# A nanobody on the charged face of muconolactone delta-isomerase

The surface covered here is a mixed one: a helix lined with acidic side chains, the edge of a strand carrying basic ones, and the loops between them. It belongs to muconolactone delta-isomerase from *Granulicella pectinivorans*, an enzyme of a family known for its role in breaking down aromatic compounds. The binder is a nanobody. Every structure and every outcome below is computed; nothing has been measured.

Target sequence: MKRLLLVLLSFAFLSAGLHAQGPVKTTRILAILTIKPGVQRSEFAKLMPDEVKATVRLYLEGKISEWYARGDGKGVVFLMDCATVDEAKALTAELPLDKAGYAEFTFMPLGPLTPLHWLLGDAPGQAAAK

Starting nanobody: EVQLVESGGGQVETGGSLRLSCQASGSTFSIKSMAWFRQRPGKEREFVATIYRGSGSTTYGSSVKGRFTISRDNAKSTVYLQMNSLKPEDTAVYYCYALRSGDVSWGQGTQVTVSS

The predicted pose of the binder on its target:
């Protein structure tokens, strides 16, 4: 009984250490652009040359590292080199589709996958396998 | 393992100017961009400005655009925030941050107070 309580307190510290991982450090922002329902194709198409030019400029300036068409056909995604949603919003607010109110953005903070070290066997006492 | 040290904060009258500095040390070669954020009393931390190390391109928060200018001296690993036409609502603790691949560093902050 008394020994069990001490073990539970020790296990709680270990569990708290595992569950008390700090917030994932955000090093990138995934920006998901959705074209709003009901936007006329003819109005959307008028902005596309300027939208492409603006997107390429963000890429050349180092603000976007990658971008992709969405597989569902509803827009694009950007992988942005910034650490906060506020900064990402400032960057995307200058895009023609966003200025025109034709697009909605969802932002998801991203950071390194800390659990990958467990898959590579980086536990203490484990040398690089040969 | 980037350390950031802000300086240049202080008290200034409405309409005045201040220049903040942030010097980075440690693994500074890996820095992609440096930025300023601020936290006004009772408010969440808000974005002010970013400058990208490679391109020198800048981005500004809407509340400061046209009044504040971010610049850099890469040889000194230092960024500056020139704050002009200061208003009482610019009163805040100003924080420097550095973005690296896989990590972010924050400074301890410097107080700016704009009096009426």
């Amino acid at each position: 009984m008394k020994r069990l309580l001490l073990v539970l307190l020790s296990f709680a510290f270990l569990s708290a250490g595992l569950h008390a991982q700090g917030p994932v450090k955000t090093t990138r922002i995934l920006a998901i652009l959705t074209i709003k329902p009901g936007v006329q194709r003819s109005e959307f198409a008028k902005l596309m040359p300027d939208e492409v030019k603006a997107t390429v400029r963000l890429y050349l300036e180092g603000k976007i590292s990658e971008w992709y068409a969405r597989g569902d056909g509803k827009g694009v995604v950007f992988l942005m080199d910034c650490a906060t949603v506020d900064e990402a919003k400032a960057l995307t607010a200058e895009l023609p589709l966003d200025k025109a109110g034709y697009a909605e953005f969802t932002f998801m903070p991203l950071g390194p996958l800390t659990p990958l070290h467990w898959l590579l066997g980086d536990a203490p006492g484990q040398a690089a396998a040969k | 393992e980037v350390q950031l040290v802000e300086s240049g904060g202080g008290q200034v009258e409405t309409g005045g100017s201040l220049r903040l500095s942030c010097q980075a040390s440690g693994s500074t070669f890996s820095i992609k961009s440096m930025a300023w954020f601020r936290q006004r009393p009772g408010k969440e931390r808000e974005f002010v400005a970013t400058i990208y190390r490679g391109s020198g391109s800048t981005t500004y928060g809407s509340s400061v655009k046209g009044r504040f200018t971010i610049s850099r001296d890469n040889a000194k690993s230092t960024v500056y925030l020139q704050m002009n036409s200061l208003k009482p609502e610019d009163t805040a603790v100003y924080y420097c941050y550095a973005l690296r691949s896989g990590d972010v560093s924050w400074g301890q902050g410097t107080q700016v107070t704009v009096s009426s």

Residues are numbered sequentially along each chain, not by an antibody scheme. In the starting model, the binder's CDR2 lies along the target's Glu61, Lys63 and Glu87, while CDR3 reaches Lys25, Thr27 and Asp81. Framework residues Phe37 and Phe47 rest on Thr84, Asp86 and Glu87.

## Around Glu61 and Lys25

Q: Does S57K + D103Y help or hurt? In the parent sequence, Ser57 hydrogen-bonds to the target's Glu61 and Lys63, and Asp103 forms a salt bridge with Lys25.

A: Hurts, and the predicted loss is large. The parent sequence stays. Neither new side chain is placed reliably. Tyr103 has no charge to offer Lys25, and Lys57 brings a positive charge near Lys63; either could contribute, but the pair can't be separated.

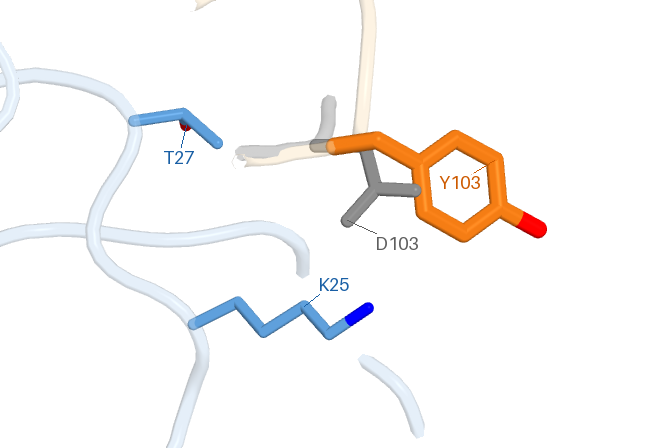
D103Y laid onto the parent's pose near target Lys25 and Thr27, with the old side chain gray, the new one orange and the target blue. Dashes in these pictures mark polar contacts in a single prediction; the text follows the consensus of the predictions, so the two can differ.

Q: What happens to affinity for the target when S55Y is introduced into the binder? The side chain of Ser55 hydrogen-bonds to the backbone of the target's Glu61 and rests against that residue.

A: Affinity falls, according to the model, and the parent sequence is kept. Tyr55 has no dependable position. Its bulk is the likely problem where a small serine sat close to the target.

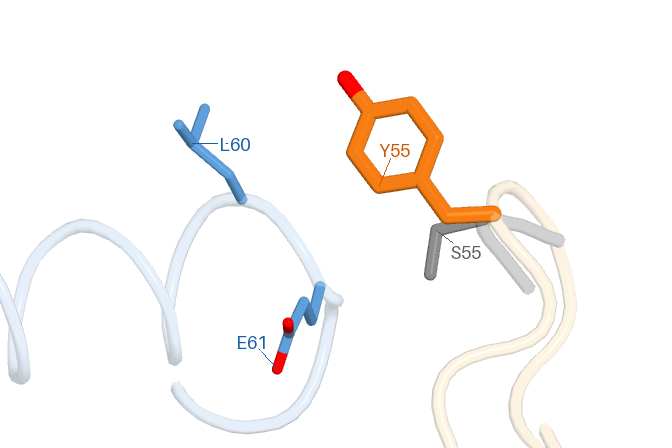
S55Y beside target residues Leu60 and Glu61.

## CDR3 over Thr27 and Asp81

Q: Does L99H + G102A make the binder stick better to the target? Leu99 packs against the target's Thr27, Asp81 and Cys82; Gly102 only grazes Thr27 and Pro112.

A: No, predicted binding stays roughly where it was, and the parent sequence carries on. The side chain of His99 hydrogen-bonds to the backbone of Thr27 and Asp81 and still packs on Asp81 and Cys82. These polar contacts may offset the lost packing on Thr27. Ala102 grazes the same two residues as before.

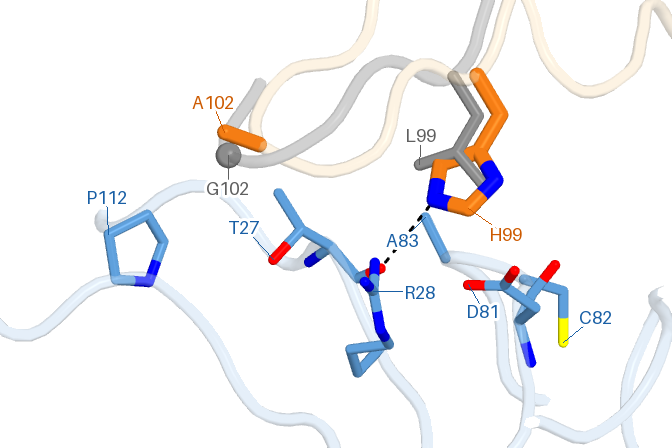
L99H + G102A near target residues Thr27, Asp81, Cys82 and Pro112.

Q: Does S55N + L99R help or hurt? Ser55 holds the backbone of the target's Glu61, and Leu99 packs on Thr27, Asp81 and Cys82.

A: Hurts, with a large predicted drop, so the parent sequence stands. The model can't settle either new side chain, so there are no contacts to explain the result, and nothing here says which mutation is responsible.

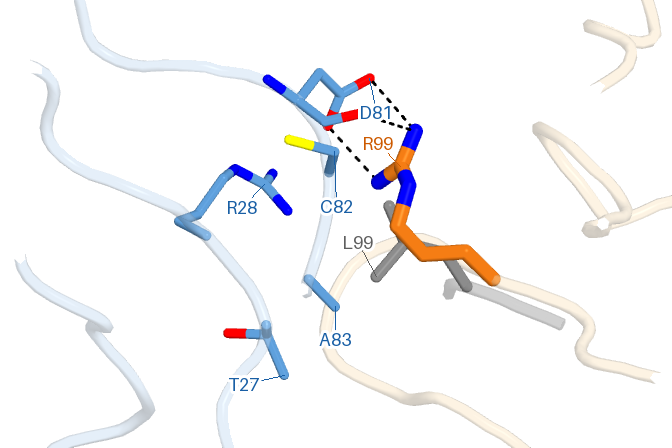
L99R near target residues Thr27, Arg28, Asp81 and Cys82.

## CDR2 between Glu87 and Lys63

Q: What happens to affinity when T50I + S55T is introduced? Thr50 hydrogen-bonds to the target's Glu87, and Ser55 to the backbone of Glu61.

A: Affinity falls steeply in the prediction; the parent sequence is unchanged. Neither replacement is placed with confidence. Isoleucine can't hydrogen-bond through its side chain, so the link to Glu87 is probably lost, though S55T may share the blame.

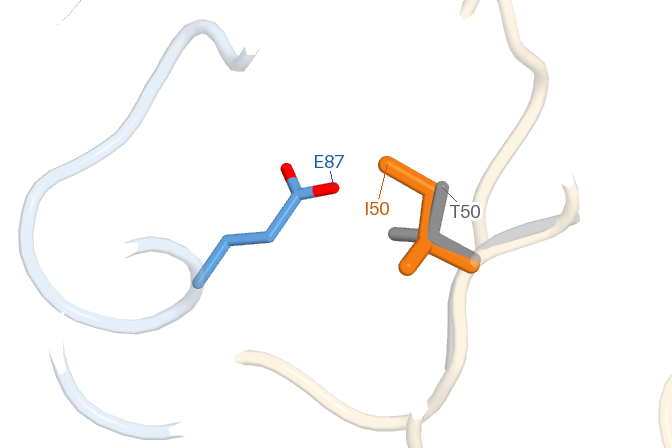
T50I laid onto the parent's pose near target Glu87.

Q: I'd appreciate a view on this one: does Y52F + G102A make the binder stick better? Tyr52 packs on the target's Gly62 and Lys63 and hydrogen-bonds to the backbone of Asp81, while Gly102 grazes Thr27 and Pro112.

A: No, it makes predicted binding worse, and the parent sequence remains. The new contacts are unresolved. Phenylalanine keeps the ring but lacks the hydroxyl, so the bond to Asp81 is a plausible loss. G102A also features in the neutral histidine variant, which casts more suspicion on Y52F without proving it.

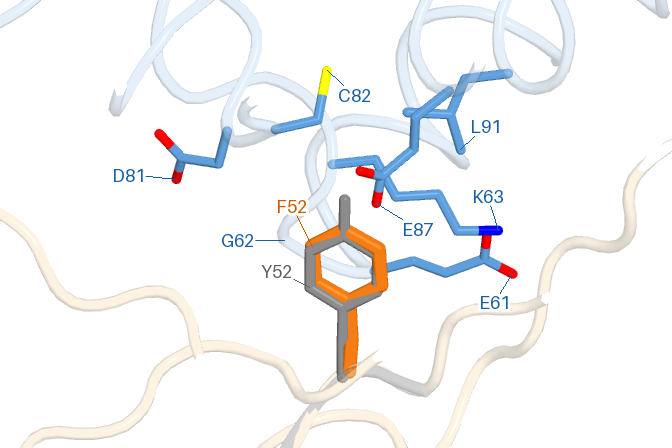
Y52F near target residues Gly62, Lys63 and Asp81.

## CDR3 facing Arg28, Asp81 and Glu87

Q: Does L99R + G102D help or hurt? Leu99 packs on the target's Thr27, Asp81 and Cys82; Gly102 grazes Thr27 and Pro112.

A: Helps, by prediction, and this variant becomes the parent sequence. Arg99 forms a salt bridge with Asp81, hydrogen-bonds to its backbone and packs on Asp81, Cys82 and Ala83. Opposite charges probably outweigh the nearness of Arg28. Asp102 still only grazes the target. The same arginine sits in the failed pair with S55N, so its credit is shared and depends on context.

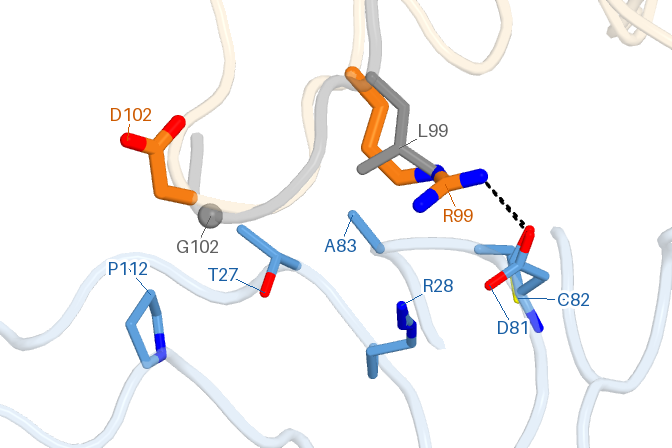
L99R + G102D near target residues Arg28, Asp81, Cys82 and Pro112.

Q: What happens to affinity when T50E + Y52S is introduced? Thr50 hydrogen-bonds to the target's Glu87; Tyr52 packs on Gly62, Lys63 and Asp81 and bonds to the backbone of Asp81.

A: Affinity falls sharply in the model, so the parent sequence holds. Neither new residue has a trustworthy position. Glu50 would put like charge near Glu87, and Ser52 gives up the aromatic ring. Both could matter.

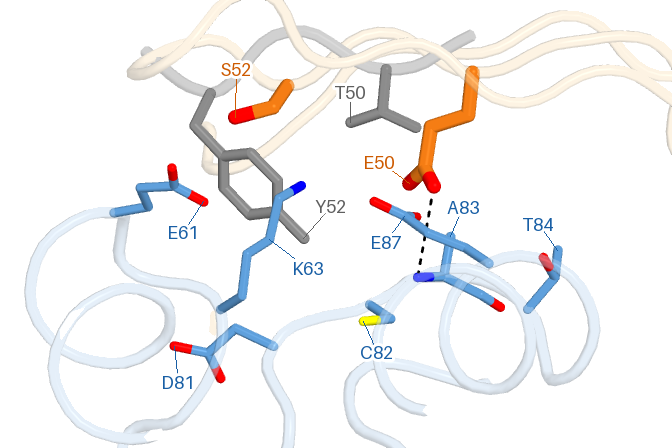
T50E + Y52S near target residues Lys63, Asp81 and Glu87.

Q: Does S55T + R99Q make the binder stick better to the target? Ser55 bonds to the backbone of Glu61, and Arg99 pairs with Asp81.

A: No, predicted binding gets much worse, and the parent sequence stays. The new side chains aren't reliably placed. Glutamine is polar but uncharged, so it can't form the salt bridge with Asp81; the share due to S55T is unknown.

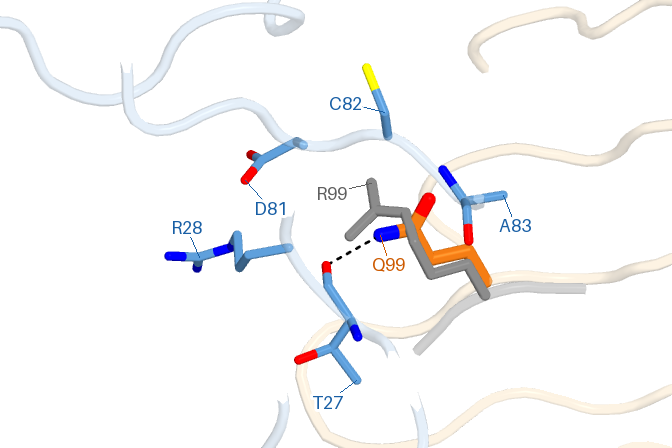
R99Q near target residues Arg28, Asp81 and Cys82.

Q: Does Y97R help or hurt? Tyr97 makes only light contact with the target's Ala83, Thr84 and Glu87.

A: Helps, the model predicts, and the variant becomes the new parent sequence. Arg97 forms a salt bridge with Glu87. As this is a single mutation, the gain belongs to it, and the new pairing of opposite charges is the likely reason.

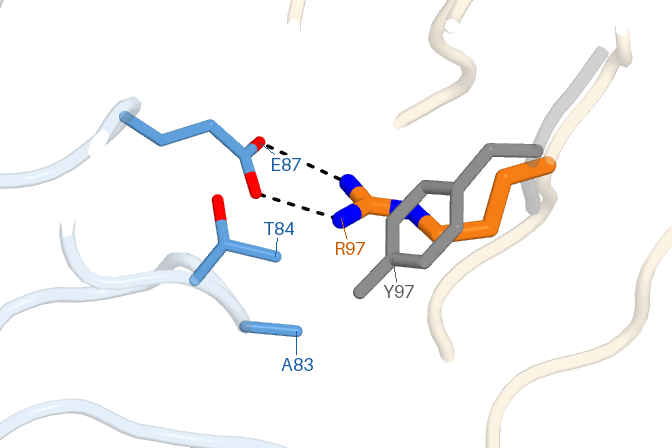
Y97R near target residues Ala83, Thr84 and Glu87.

## The tips of CDR2 and CDR3

Q: What happens to affinity when G54E + R100L is introduced? Gly54 has no steady contact with the target, and Arg100 just grazes Thr27.

A: Affinity rises in the prediction, and this variant takes over as the parent sequence. Glu54 still has no steady contact, and Leu100 grazes Thr27 as arginine did. Elsewhere, Ser57 and Thr59 gain hydrogen bonds to Lys63, but the contacts don't show how the mutations bring that about, or which one matters.

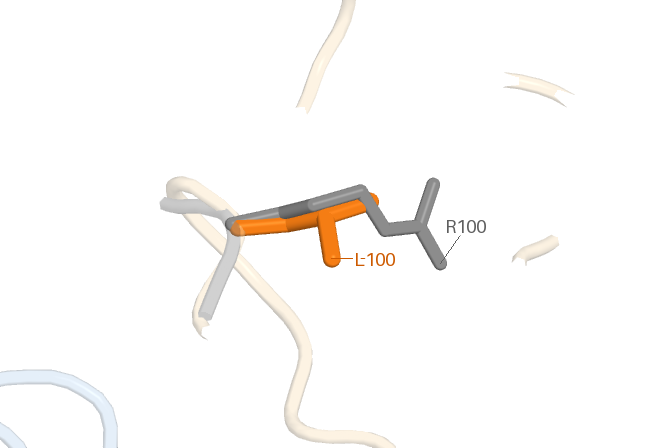
R100L, with no target residue close enough to be drawn.

Q: Does S57N make the binder stick better to the target? Ser57 hydrogen-bonds to Glu61 and Lys63 and packs on Glu61.

A: No, it makes predicted binding far worse, and the parent sequence is retained. Asn57 has no well-defined position. It is polar too, so its larger size is the likelier difficulty.

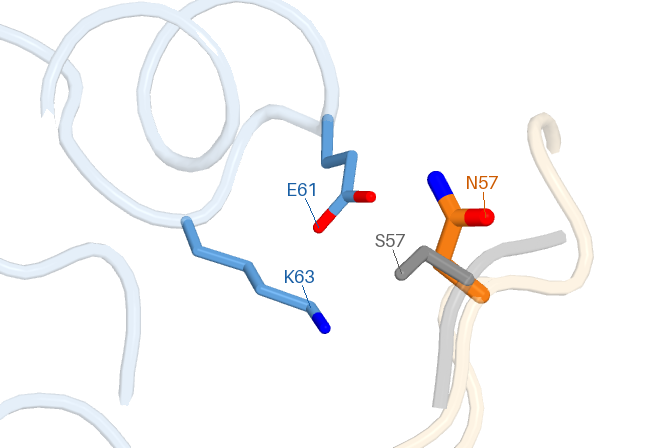
S57N near target residues Glu61 and Lys63.

Q: Does L100N help or hurt? Leu100 only grazes the target's Thr27.

A: Neither, as far as the model can tell, and the parent sequence is kept. Asn100 grazes Thr27 in the same way. With so little contact, swapping a greasy side chain for a polar one probably has little to act on.

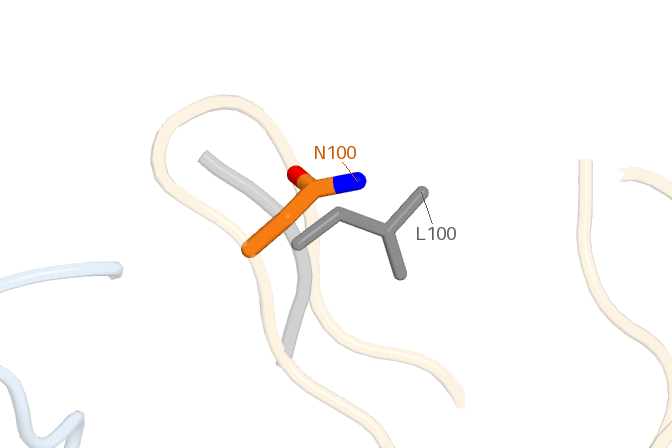
L100N, with no target residue close enough to be drawn.

## Ser55 and its neighbors

Q: What happens to affinity when S55N + D102P is introduced? Ser55 bonds to the backbone of Glu61 and packs on it; Asp102 packs on Pro112.

A: Affinity drops a long way, by prediction, and the parent sequence stays. Asn55 keeps its hydrogen bond but loses the packing, and Pro102 shifts to Lys25. Lys32 and Arg99 both gain salt bridges with Asp81, yet Tyr52 loses its packing on Gly62 and Asp81, and Ser57 its bond to Glu61. The new charge pairs apparently don't compensate.

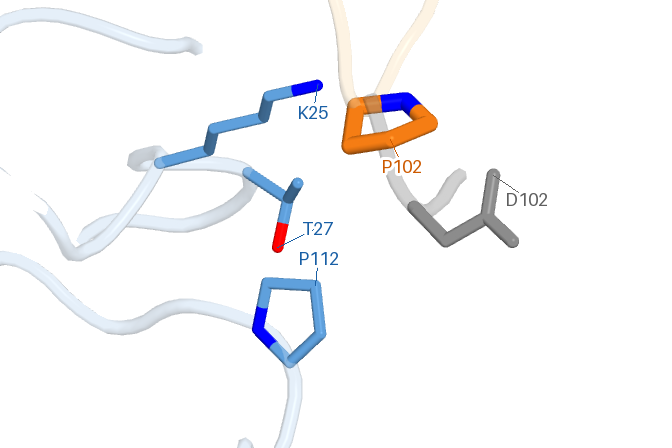
D102P near target residues Lys25, Thr27 and Pro112.

Q: Does S55N, on its own, make the binder stick better? Ser55 has the same contacts with Glu61 as before.

A: No, predicted binding is worse, though less severely than with D102P added. The parent sequence stands. Asn55 bonds to the backbone of both Leu60 and Glu61, but Ser57 loses its hydrogen bonds to Glu61 and Lys63. The larger side chain may disturb its neighbor.

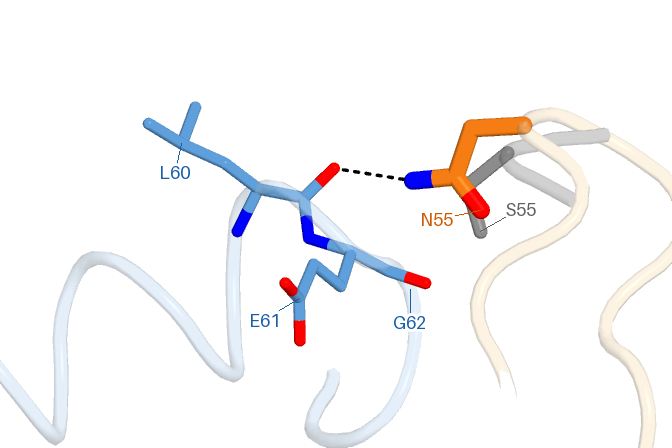
S55N near target residues Leu60, Glu61 and Gly62.

## Glu87, Asp81 and Lys25

Q: Does R97Y + S101Y help or hurt? Arg97 forms a salt bridge with Glu87, and Ser101 grazes Thr27.

A: Hurts, and heavily in the prediction; the parent sequence is unchanged. Tyr97 packs on Ala83 but can't replace the charge pairing, a likely part of the cost. Tyr101 still only grazes Thr27. Phe37 loses its packing on Glu87, and Ser57 its bonds to Glu61 and Lys63, so the damage can't be pinned on one mutation.

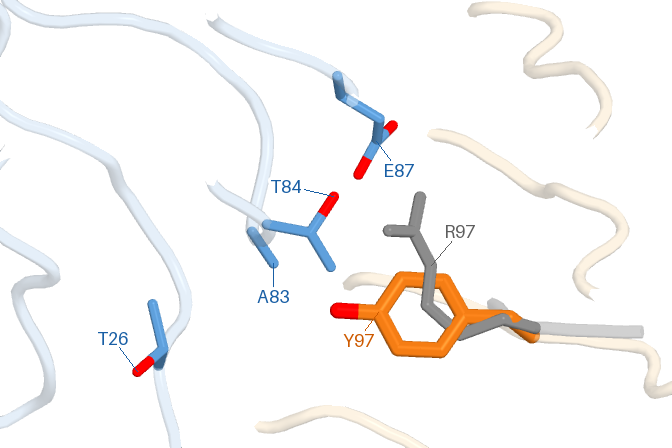
R97Y near target residues Ala83, Thr84 and Glu87.

Q: What happens to affinity when Y52D + D103G is introduced? Tyr52 packs on Gly62, Lys63 and Asp81 and bonds to the backbone of Asp81; Asp103 forms a salt bridge with Lys25.

A: Affinity falls far, the model suggests, and the parent sequence remains. Neither new residue is placed reliably. Asp52 would bring negative charge near Asp81, and Gly103 has no side chain to pair with Lys25. Either could be costly.

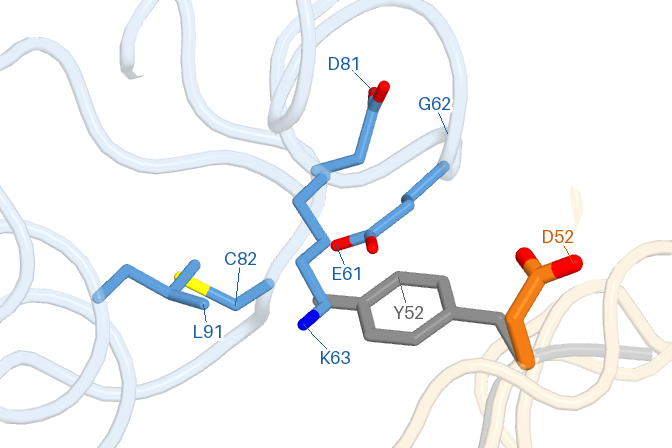
Y52D laid onto the parent's pose near target residues Gly62, Lys63 and Asp81.

## The best design

The overall best is the variant that introduces G54E + R100L, which also carries L99R, G102D and Y97R. Its predicted binding is far better than the starting design's, though confidence in the modelled interface is only moderate.

Final sequence: EVQLVESGGGQVETGGSLRLSCQASGSTFSIKSMAWFRQRPGKEREFVATIYRESGSTTYGSSVKGRFTISRDNAKSTVYLQMNSLKPEDTAVYYCRARLSDDVSWGQGTQVTVSS

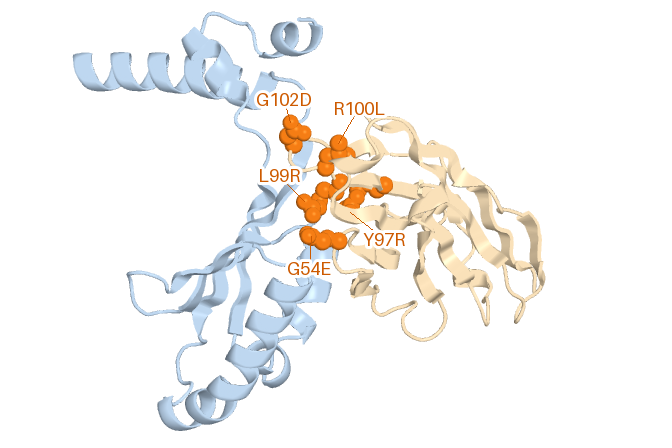
The whole final complex, target pale blue and binder pale orange, with the side chains that differ from the start shown as orange spheres.

## What this target wants from a binder

The predictions favor charge matched to charge in CDR3. Arginine at 97, facing Glu87, has the clearest support, because it was tested alone. Arginine at 99 looks useful beside Asp81, but it succeeds only alongside Asp102; in the final model it holds on through backbone hydrogen bonds and packing, with no steady salt bridge. Aspartate at 103 suits Lys25, and both variants that remove it do badly, though always with a second mutation.

CDR2 seems to need small, polar side chains close to the target. Serine is favored at 55 and 57: S55Y, S55N and S57N each lower predicted binding on their own. Threonine at 50 and tyrosine at 52 also look worth keeping, with the caution that their replacements were only tried in pairs. Phe37 and Phe47 supply packing but were never varied.

Position 100 tolerates leucine or asparagine, consistent with its slight contact. What the predictions advise against is bulk at 55 or 57, like charge facing Glu87 or Asp81, and trading an established contact for a new one without checking what its neighbors lose.